The target is a bacterial helix-turn-helix transcriptional regulator, or possibly one domain of it.

Target sequence: MNDPQIEQKLIQVGQRLKALRKAKGYTNYEQFAYEHNIGRAQYGRYEKGSDLRLSSLFKVLQAMDISPEEFFREGFEEIGKNDK

Starting nanobody, numbered sequentially along the chain: QVQLVESGGGVVQPGRSLRLSCAASGSNFRIFFMGWYRQAPGKQRELVASIIVSTGKTNYADSVKGRFTISRDNSKNTMYLQMNSLKPEDTAVYYCYAVPFERDPGGFLTLNEYWGQGTQVTVSS

The two are predicted to dock like this:
């Protein structure tokens, strides 16, 4: 994907996942993925901003015990806005 | 940029209490997540407690559940760790940790990690 704004939103999702994993006490992303039956390499790519299916995101959010509303509540207000 | 400053560490006897504070300062930032980590000599840095700012959800290491309480003063961007019933095993350097929203030079919102300098807590008889 070569749209810089969309690419940045995917990076933001990945950073959010990394922060939430650490908030749950997992210093190692592979441990988190393994414990929750998520592909380790696949999850690692999510944290780095790789695009993912909504179903995959929802599975990860379930493992984090956070709703989609809570996950997106802050920091995504700019989606759908045009900067001049 | 965000600066984190811890305070409240010290030397106490087992069974006593301490309260750590962490003040976050800087311009044009909002905190997504804050927490306390600790590192004892020869051990890896471990999470003690965390709080997600927007939801208020907290998490604690099993070793401190029921004894430690994390809290925040939203108006001051200050986080606290109330440490009750301290044990020798709690001896460590305690680090404030925060993940604020920041804008990079291109104007994109990012999450960056910041650490405080650490404050020593020593529990000895």
């Amino acid at each position: 994907m070569n749209d810089p704004q969309i690419e940045q939103k995917l990076i933001q999702v990945g950073q959010r996942l990394k922060a939430l994993r650490k908030a749950k006490g997992y210093t190692n992303y592979e441990q988190f993925a393994y414990e929750h039956n998520i592909g380790r390499a696949q999850y690692g790519r999510y944290e780095k901003g790789s695009d993912l299916r909504l179903s995959s995101l929802f599975k990860v959010l379930q493992a984090m015990d956070i709703s989609p509303e809570e996950f997106f509540r802050e920091g995504f207000e700019e989606i759908g806005k045009n900067d001049k | 940029q965000v600066q984190l400053v811890e305070s409240g560490g010290g030397v106490v006897q087992p069974g006593r209490s301490l309260r750590l504070s962490c003040a976050a300062s800087g311009s044009n930032f909002r905190i997504f997540f804050m927490g306390w980590y600790r590192q004892a000599p020869g051990k890896q840095r471990e999470l003690v407690a965390s709080i997600i700012v927007s939801t208020g959800k907290t998490n604690y290491a099993d070793s401190v559940k029921g004894r430690f309480t994390i809290s925040r003063d939203n108006s001051k961007n200050t986080m606290y760790l109330q440490m009750n019933s301290l044990k020798p095993e709690d001896t460590a350097v305690y680090y404030c940790y925060a993940v604020p929203f920041e804008r990079d030079p291109g104007g994109f919102l990012t999450l960056n990690e910041y650490w405080g300098q650490g404050t020593q807590v020593t529990v000895s008889s």

Nothing was tested at the bench, and all structures and changes in binding are a model's predictions.

## Variant 1: F32->L/S54->G/Y97->P

In the binder, F32 (CDR1) lay against the target's helical R16, A19 and L20. S54 (CDR2) touched target E74 and made a backbone hydrogen bond to R73, while Y97 (CDR3) grazed target K22. Predicted binding was weaker, so the starting design remained the parent. The variant had no reliable pose. A smaller side chain at 32, a flexible glycine or a backbone-restricting proline could each have contributed.

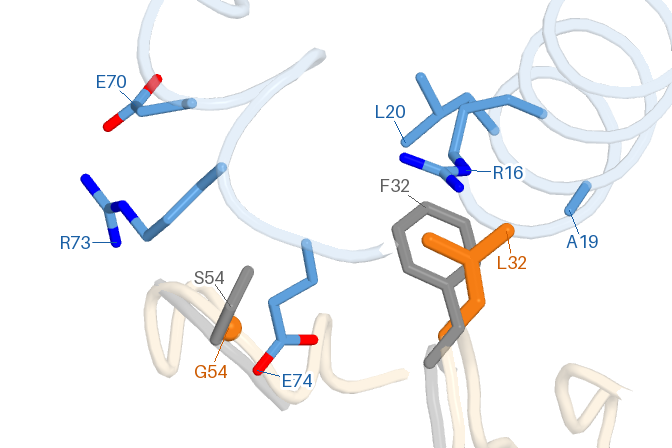
F32->L/S54->G, overlaid on the parent's pose near target R16, A19, L20, R73 and E74, with old side chains gray, new ones orange and target residues blue. Only one of the repeated predictions is pictured each time, with dashes for its possible hydrogen bonds; the description keeps to bonds found in a majority of the models.

## Variant 2: S54->H/N59->D/L109->S

Binder S54 sat by target R73 and E74, N59 (CDR2) hydrogen-bonded to the target's A23 backbone, and L109 (CDR3) rested on target G75. The combination weakened predicted binding and was dropped. Its placement was uncertain, though aspartate would lack the hydrogen-bond donor of asparagine, and serine would offer less packing surface than leucine.

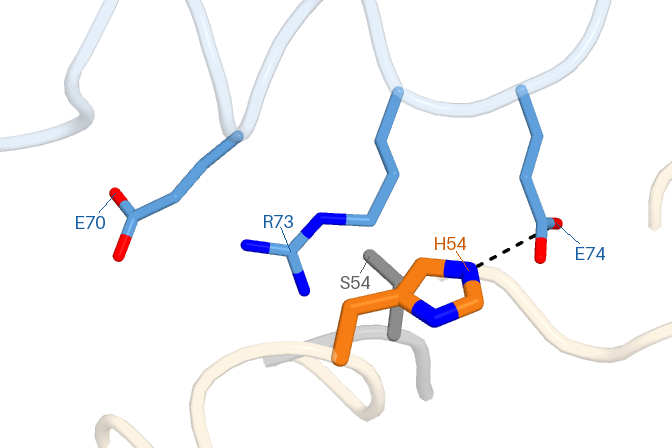
S54->H beside target E70, R73 and E74.

## Variant 3: V99->D/F101->Y/T110->V

In CDR3, V99 brushed target A19, F101 lay on target R16 and E74, and T110 just reached target Q15. Predicted binding was stronger, and this variant became the parent.

D99 formed a salt bridge with target K22, Y101 settled on target G75, and V110 on target Q15. Binder Y97 and L109 gained hydrogen bonds to target K22 and Q12 respectively, while framework Y37 lost its bond to the K22 backbone. Pairing an acid with the lysine plausibly helped, but no substitution was tested alone.

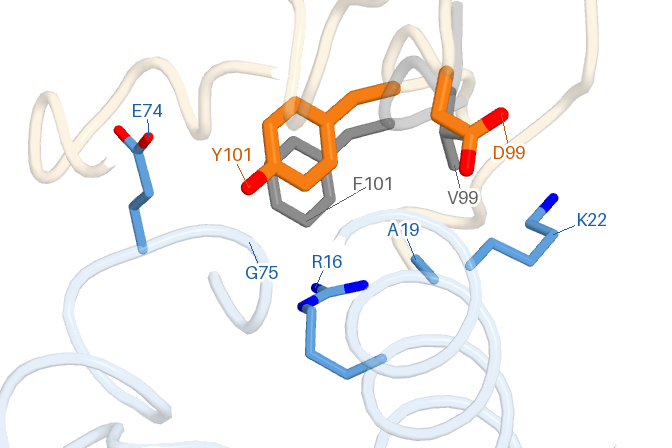
F101->Y/V99->D with target R16, A19, K22, E74 and G75.

## Variant 4: R30->K/D104->Q/L111->N

R30 (CDR1) formed salt bridges with E74 and E77 in a target loop. In CDR3, D104 skimmed target Q8 and the L111 backbone bonded to target Q15. The model predicted weaker binding, and the parent stayed.

K30 only grazed E74, Q104 made no lasting contact, and N111 touched Q15 without the hydrogen bond. The salt bridge from binder D99 to target K22 also disappeared. Lysine may be less able than arginine's broad guanidinium group to span neighboring acids.

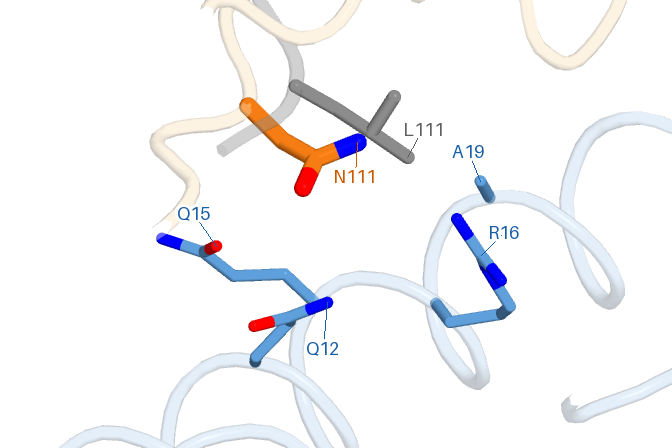
L111->N near target Q12, Q15, R16 and A19.

## Variant 5: F108->L/L109->H/E113->W

In CDR3, F108 covered target Q5, Q8 and Q12, L109 touched target G75 and bonded to Q12 through its backbone, and E113 paired with target K22. Predicted binding was much weaker, and the variant was discarded. No dependable pose emerged. Losing an aromatic ring and a salt bridge together may have loosened the loop's hold.

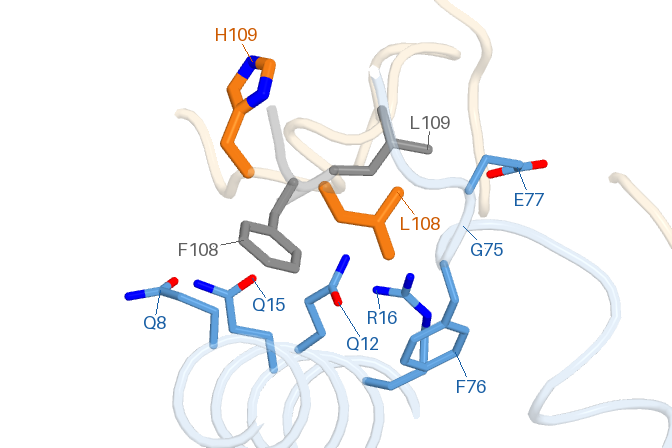
F108->L/L109->H, overlaid on the parent's pose near target Q8, Q12, Q15 and G75.

## Variant 6: F32->E

Binder F32 still lay on target R16, A19 and L20. With glutamate there, predicted binding became much weaker, so the parent was retained. The model could not place the variant with confidence. In this parent, the ring's cover of nonpolar A19 and L20 was apparently worth more than a possible charge pair with R16.

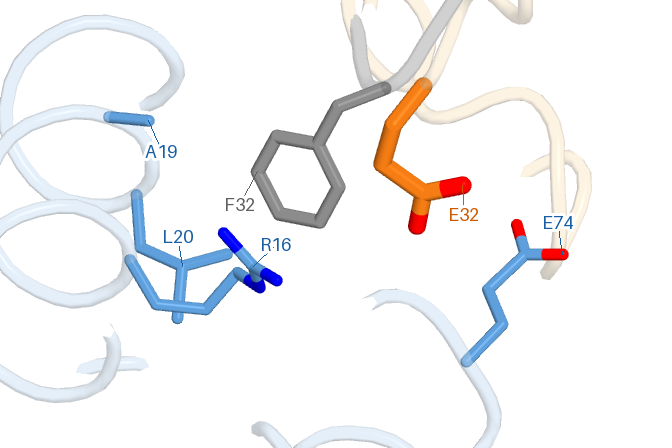
F32->E, overlaid on the parent's pose at target R16, A19, L20 and E74.

## Variant 7: F32->L/N59->L/Y101->F

Binder F32 contacted target R16, A19 and L20, N59 now leaned on target K24, and Y101 on target G75. This set gave much weaker predicted binding and was not kept. With no trustworthy pose, the smaller side chain at 32 could not be separated from the loss of polar groups at 59 and 101.

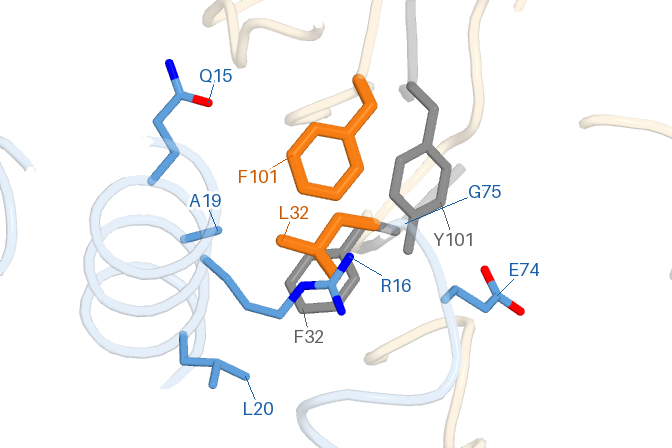
F32->L/Y101->F near target R16, A19, L20, E74 and G75.

## Variant 8: F108->R

Binder F108 lay along Q5, Q8 and Q12 near the target's N terminus. Arginine made predicted binding much weaker, leaving the parent unchanged. The pose was unresolved, but a flexible, charged chain probably could not replace a flat ring against these glutamines.

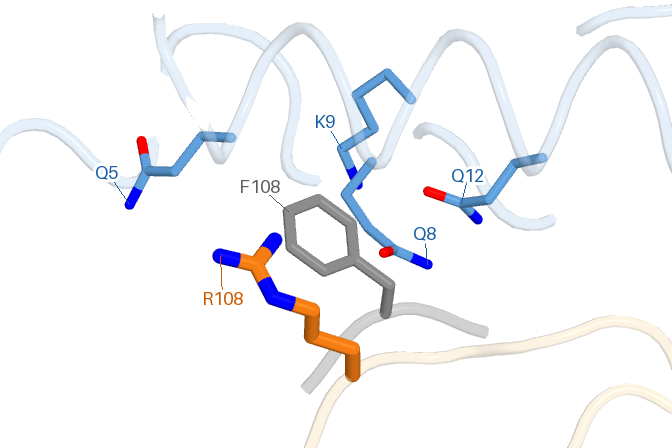
F108->R with target Q5, Q8, K9 and Q12.

## Variant 9: F108->I

This substitution also replaced the ring lying on target Q5, Q8 and Q12. Predicted binding was weaker, and F108 stayed. I108 reached only Q8. The penalty was smaller than with arginine, suggesting that nonpolar character helped but that the ring's breadth mattered too.

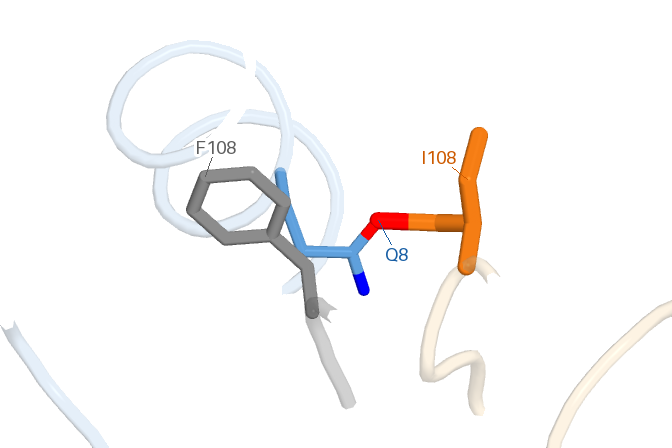
F108->I beside target Q8, with the parent overlaid on the variant's pose.

## Variant 10: K57->Y/N59->Y/D104->L

K57 (CDR2) made a salt bridge with target E70 and a hydrogen bond to the target's D65 backbone. Binder N59 touched target K24, and D104 lightly met target Q8. Much weaker binding was predicted, and the variant was set aside. It lacked a credible pose, perhaps because the tyrosines crowded CDR2 and removed the charge facing E70.

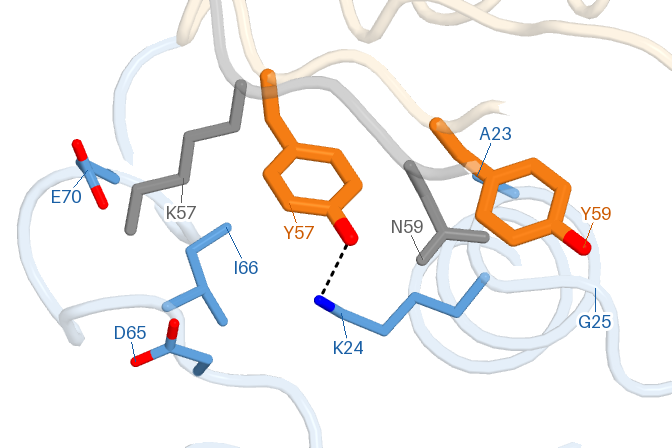
N59->Y/K57->Y near target A23, K24, D65 and E70.

## Variant 11: T55->M

T55 (CDR2) rested against the target's helical E70. Methionine weakened predicted binding, so it was not carried forward.

M55 reached target R16, L20 and I66 as well as E70, but the binder shifted. Binder R30 lost its salt bridge to target E77, F32 left target L20, and L47 left target G25. The longer side chain seemed to gain its contacts at its neighbors' expense.

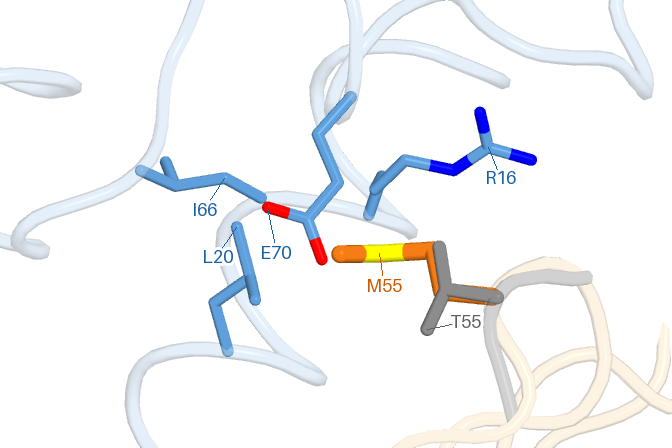
T55->M among target R16, L20, I66 and E70, with the parent overlaid on the variant's pose.

## Variant 12: F33->V

F33 (CDR1) pressed on the target's helical K22 and A23. Predicted binding was stronger with valine, and the variant became the parent.

V33 only grazed A23. However, binder Y37 regained its bond to the K22 backbone and touched target T27, and binder I52 met target L20, although Y97 lost its bond to K22. Removing the ring probably let the surrounding residues sit closer.

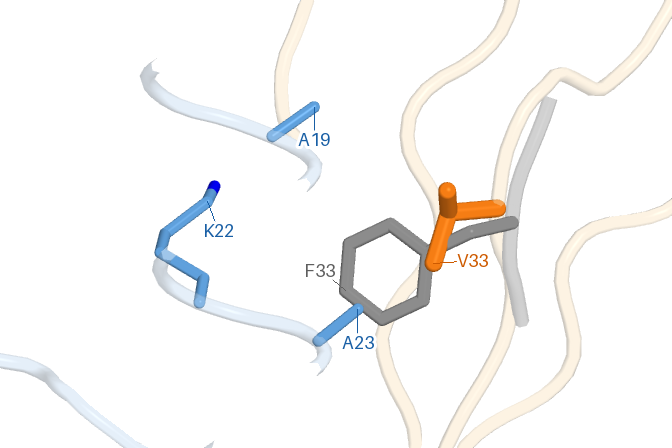
F33->V next to target A19, K22 and A23.

## Variant 13: T55->S/L109->Y/E113->Y

Binder T55 touched target E70, L109 engaged target Q12 and G75, and E113 was paired with target K22. Together the substitutions made predicted binding much weaker, and none was kept.

S55 added a hydrogen bond to E70, and binder Y101 one to target R16. But Y109 merely brushed target Q12 and E77, and Y113 lay on K22 with no salt bridge. These CDR3 losses likely outweighed the gains.

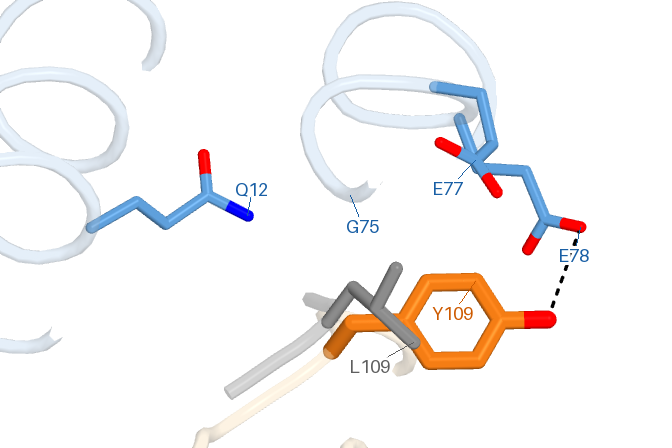
L109->Y near target Q12, G75, E77 and E78.

## Variant 14: R103->Y/L109->N/V110->Y

In CDR3, R103 had no persistent contact, L109 held target Q12 and G75, and V110 skimmed target Q8 and Q15. Predicted binding came out weaker, and the parent stood.

Y103 found target I11 and Q15, but N109 and Y110 made no stable contact. Binder Y101 left G75, and F108 left target Q8 and I79, suggesting that the loop had become less well seated.

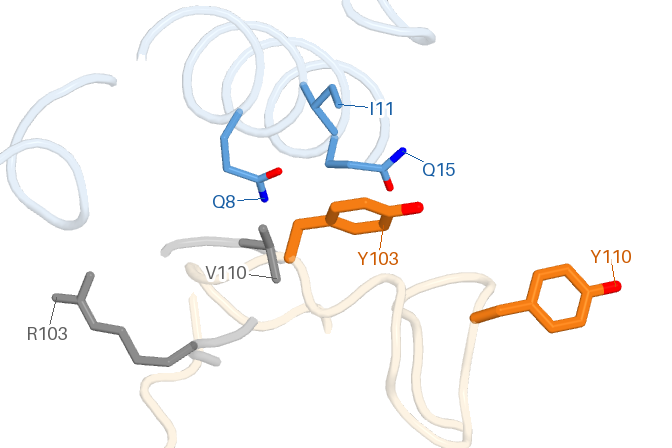
R103->Y/V110->Y near target Q8, I11 and Q15, with the parent overlaid on the variant's pose.

## Variant 15: F32->E/T55->S/P100->V

Binder F32 covered target R16, A19 and L20, T55 touched target E70, and P100 (CDR3) had no regular partner. The model predicted stronger binding, making this the new parent.

E32 formed a salt bridge with R16 and touched target E74, S55 hydrogen-bonded to E70, and V100 remained out of steady contact. Binder V33 and I52 closed on target A23. K57 lost its bond to target D65 and approached the like-charged target K24.

F32->E alone had greatly weakened predicted binding in variant 6, so its effect apparently depended on context. V33, S55 or V100 may have let the glutamate reach R16, but their roles were not separated.

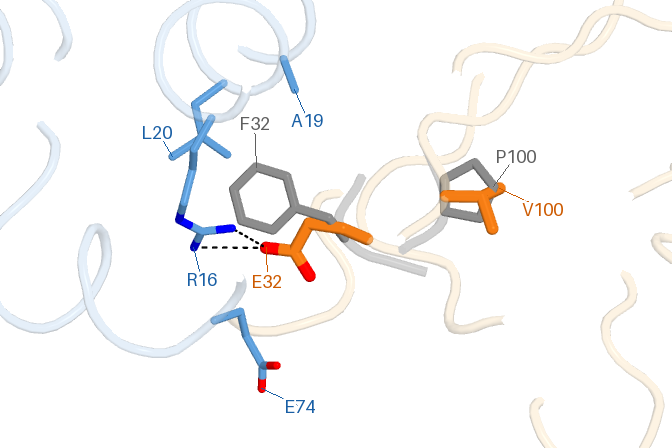
F32->E/P100->V with target R16, A19, L20 and E74.

## Variant 16: E32->W/D99->E/G106->Q

Binder E32 paired with target R16, D99 paired with target K22 while touching A19, and G106 (CDR3) grazed target I79. Predicted binding was much weaker, and the parent was kept.

W32 covered target R16, A19 and L20 as phenylalanine had, E99 retained only A19, and Q106 had no lasting contact. Salt bridges to R16 and K22 were lost, as was that from binder R30 to target E77. The added packing apparently could not compensate.

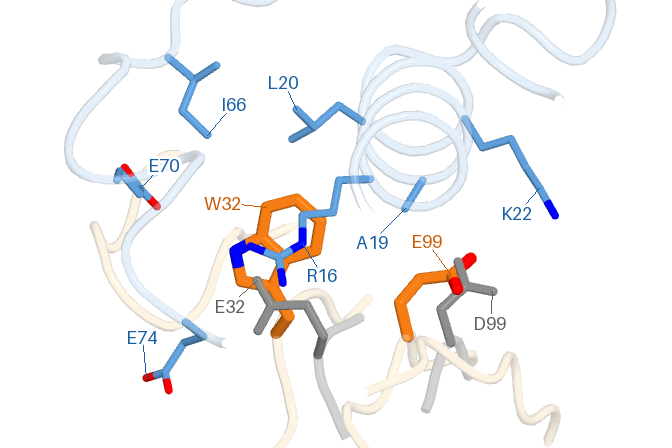
E32->W/D99->E near target R16, A19, L20 and K22.

## What the predictions favor

Variant 15 was the best design, with a confidently modelled interface and much stronger predicted binding than the start. It carried F32->E/F33->V/T55->S/V99->D/P100->V/F101->Y/T110->V.

Final sequence: QVQLVESGGGVVQPGRSLRLSCAASGSNFRIEVMGWYRQAPGKQRELVASIIVSSGKTNYADSVKGRFTISRDNSKNTMYLQMNSLKPEDTAVYYCYADVYERDPGGFLVLNEYWGQGTQVTVSS

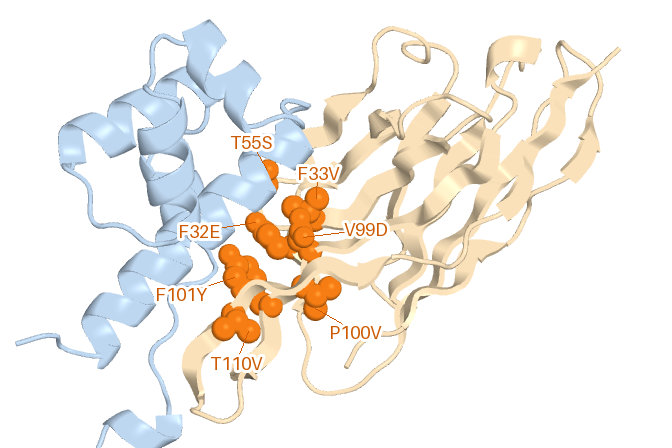
The final complex, with the target pale blue, the binder pale orange and side chains that differ from the start as orange spheres.

The predictions favored matched charges: binder D99 and E113 at target K22, R30 at target E74 and E77, and K57 at target E70. Binder E32 suited target R16 only in the later context, alongside V33, S55 and V100. Most of this evidence came from combined substitutions.

Single substitutions supported a small side chain at binder 33, facing target A23, and an aromatic ring at 108, by target Q8. They argued against a long side chain at 55, where serine could hydrogen-bond to target E70. Binder L109 and L111 supplied packing and backbone bonds to target Q12 and Q15, and every variant that replaced either had weaker predicted binding.

The predictions disfavored trading salt bridges for bulky aromatics, assuming that lysine could replace arginine or glutamate replace aspartate, and adding contacts that displaced the rest of the binder.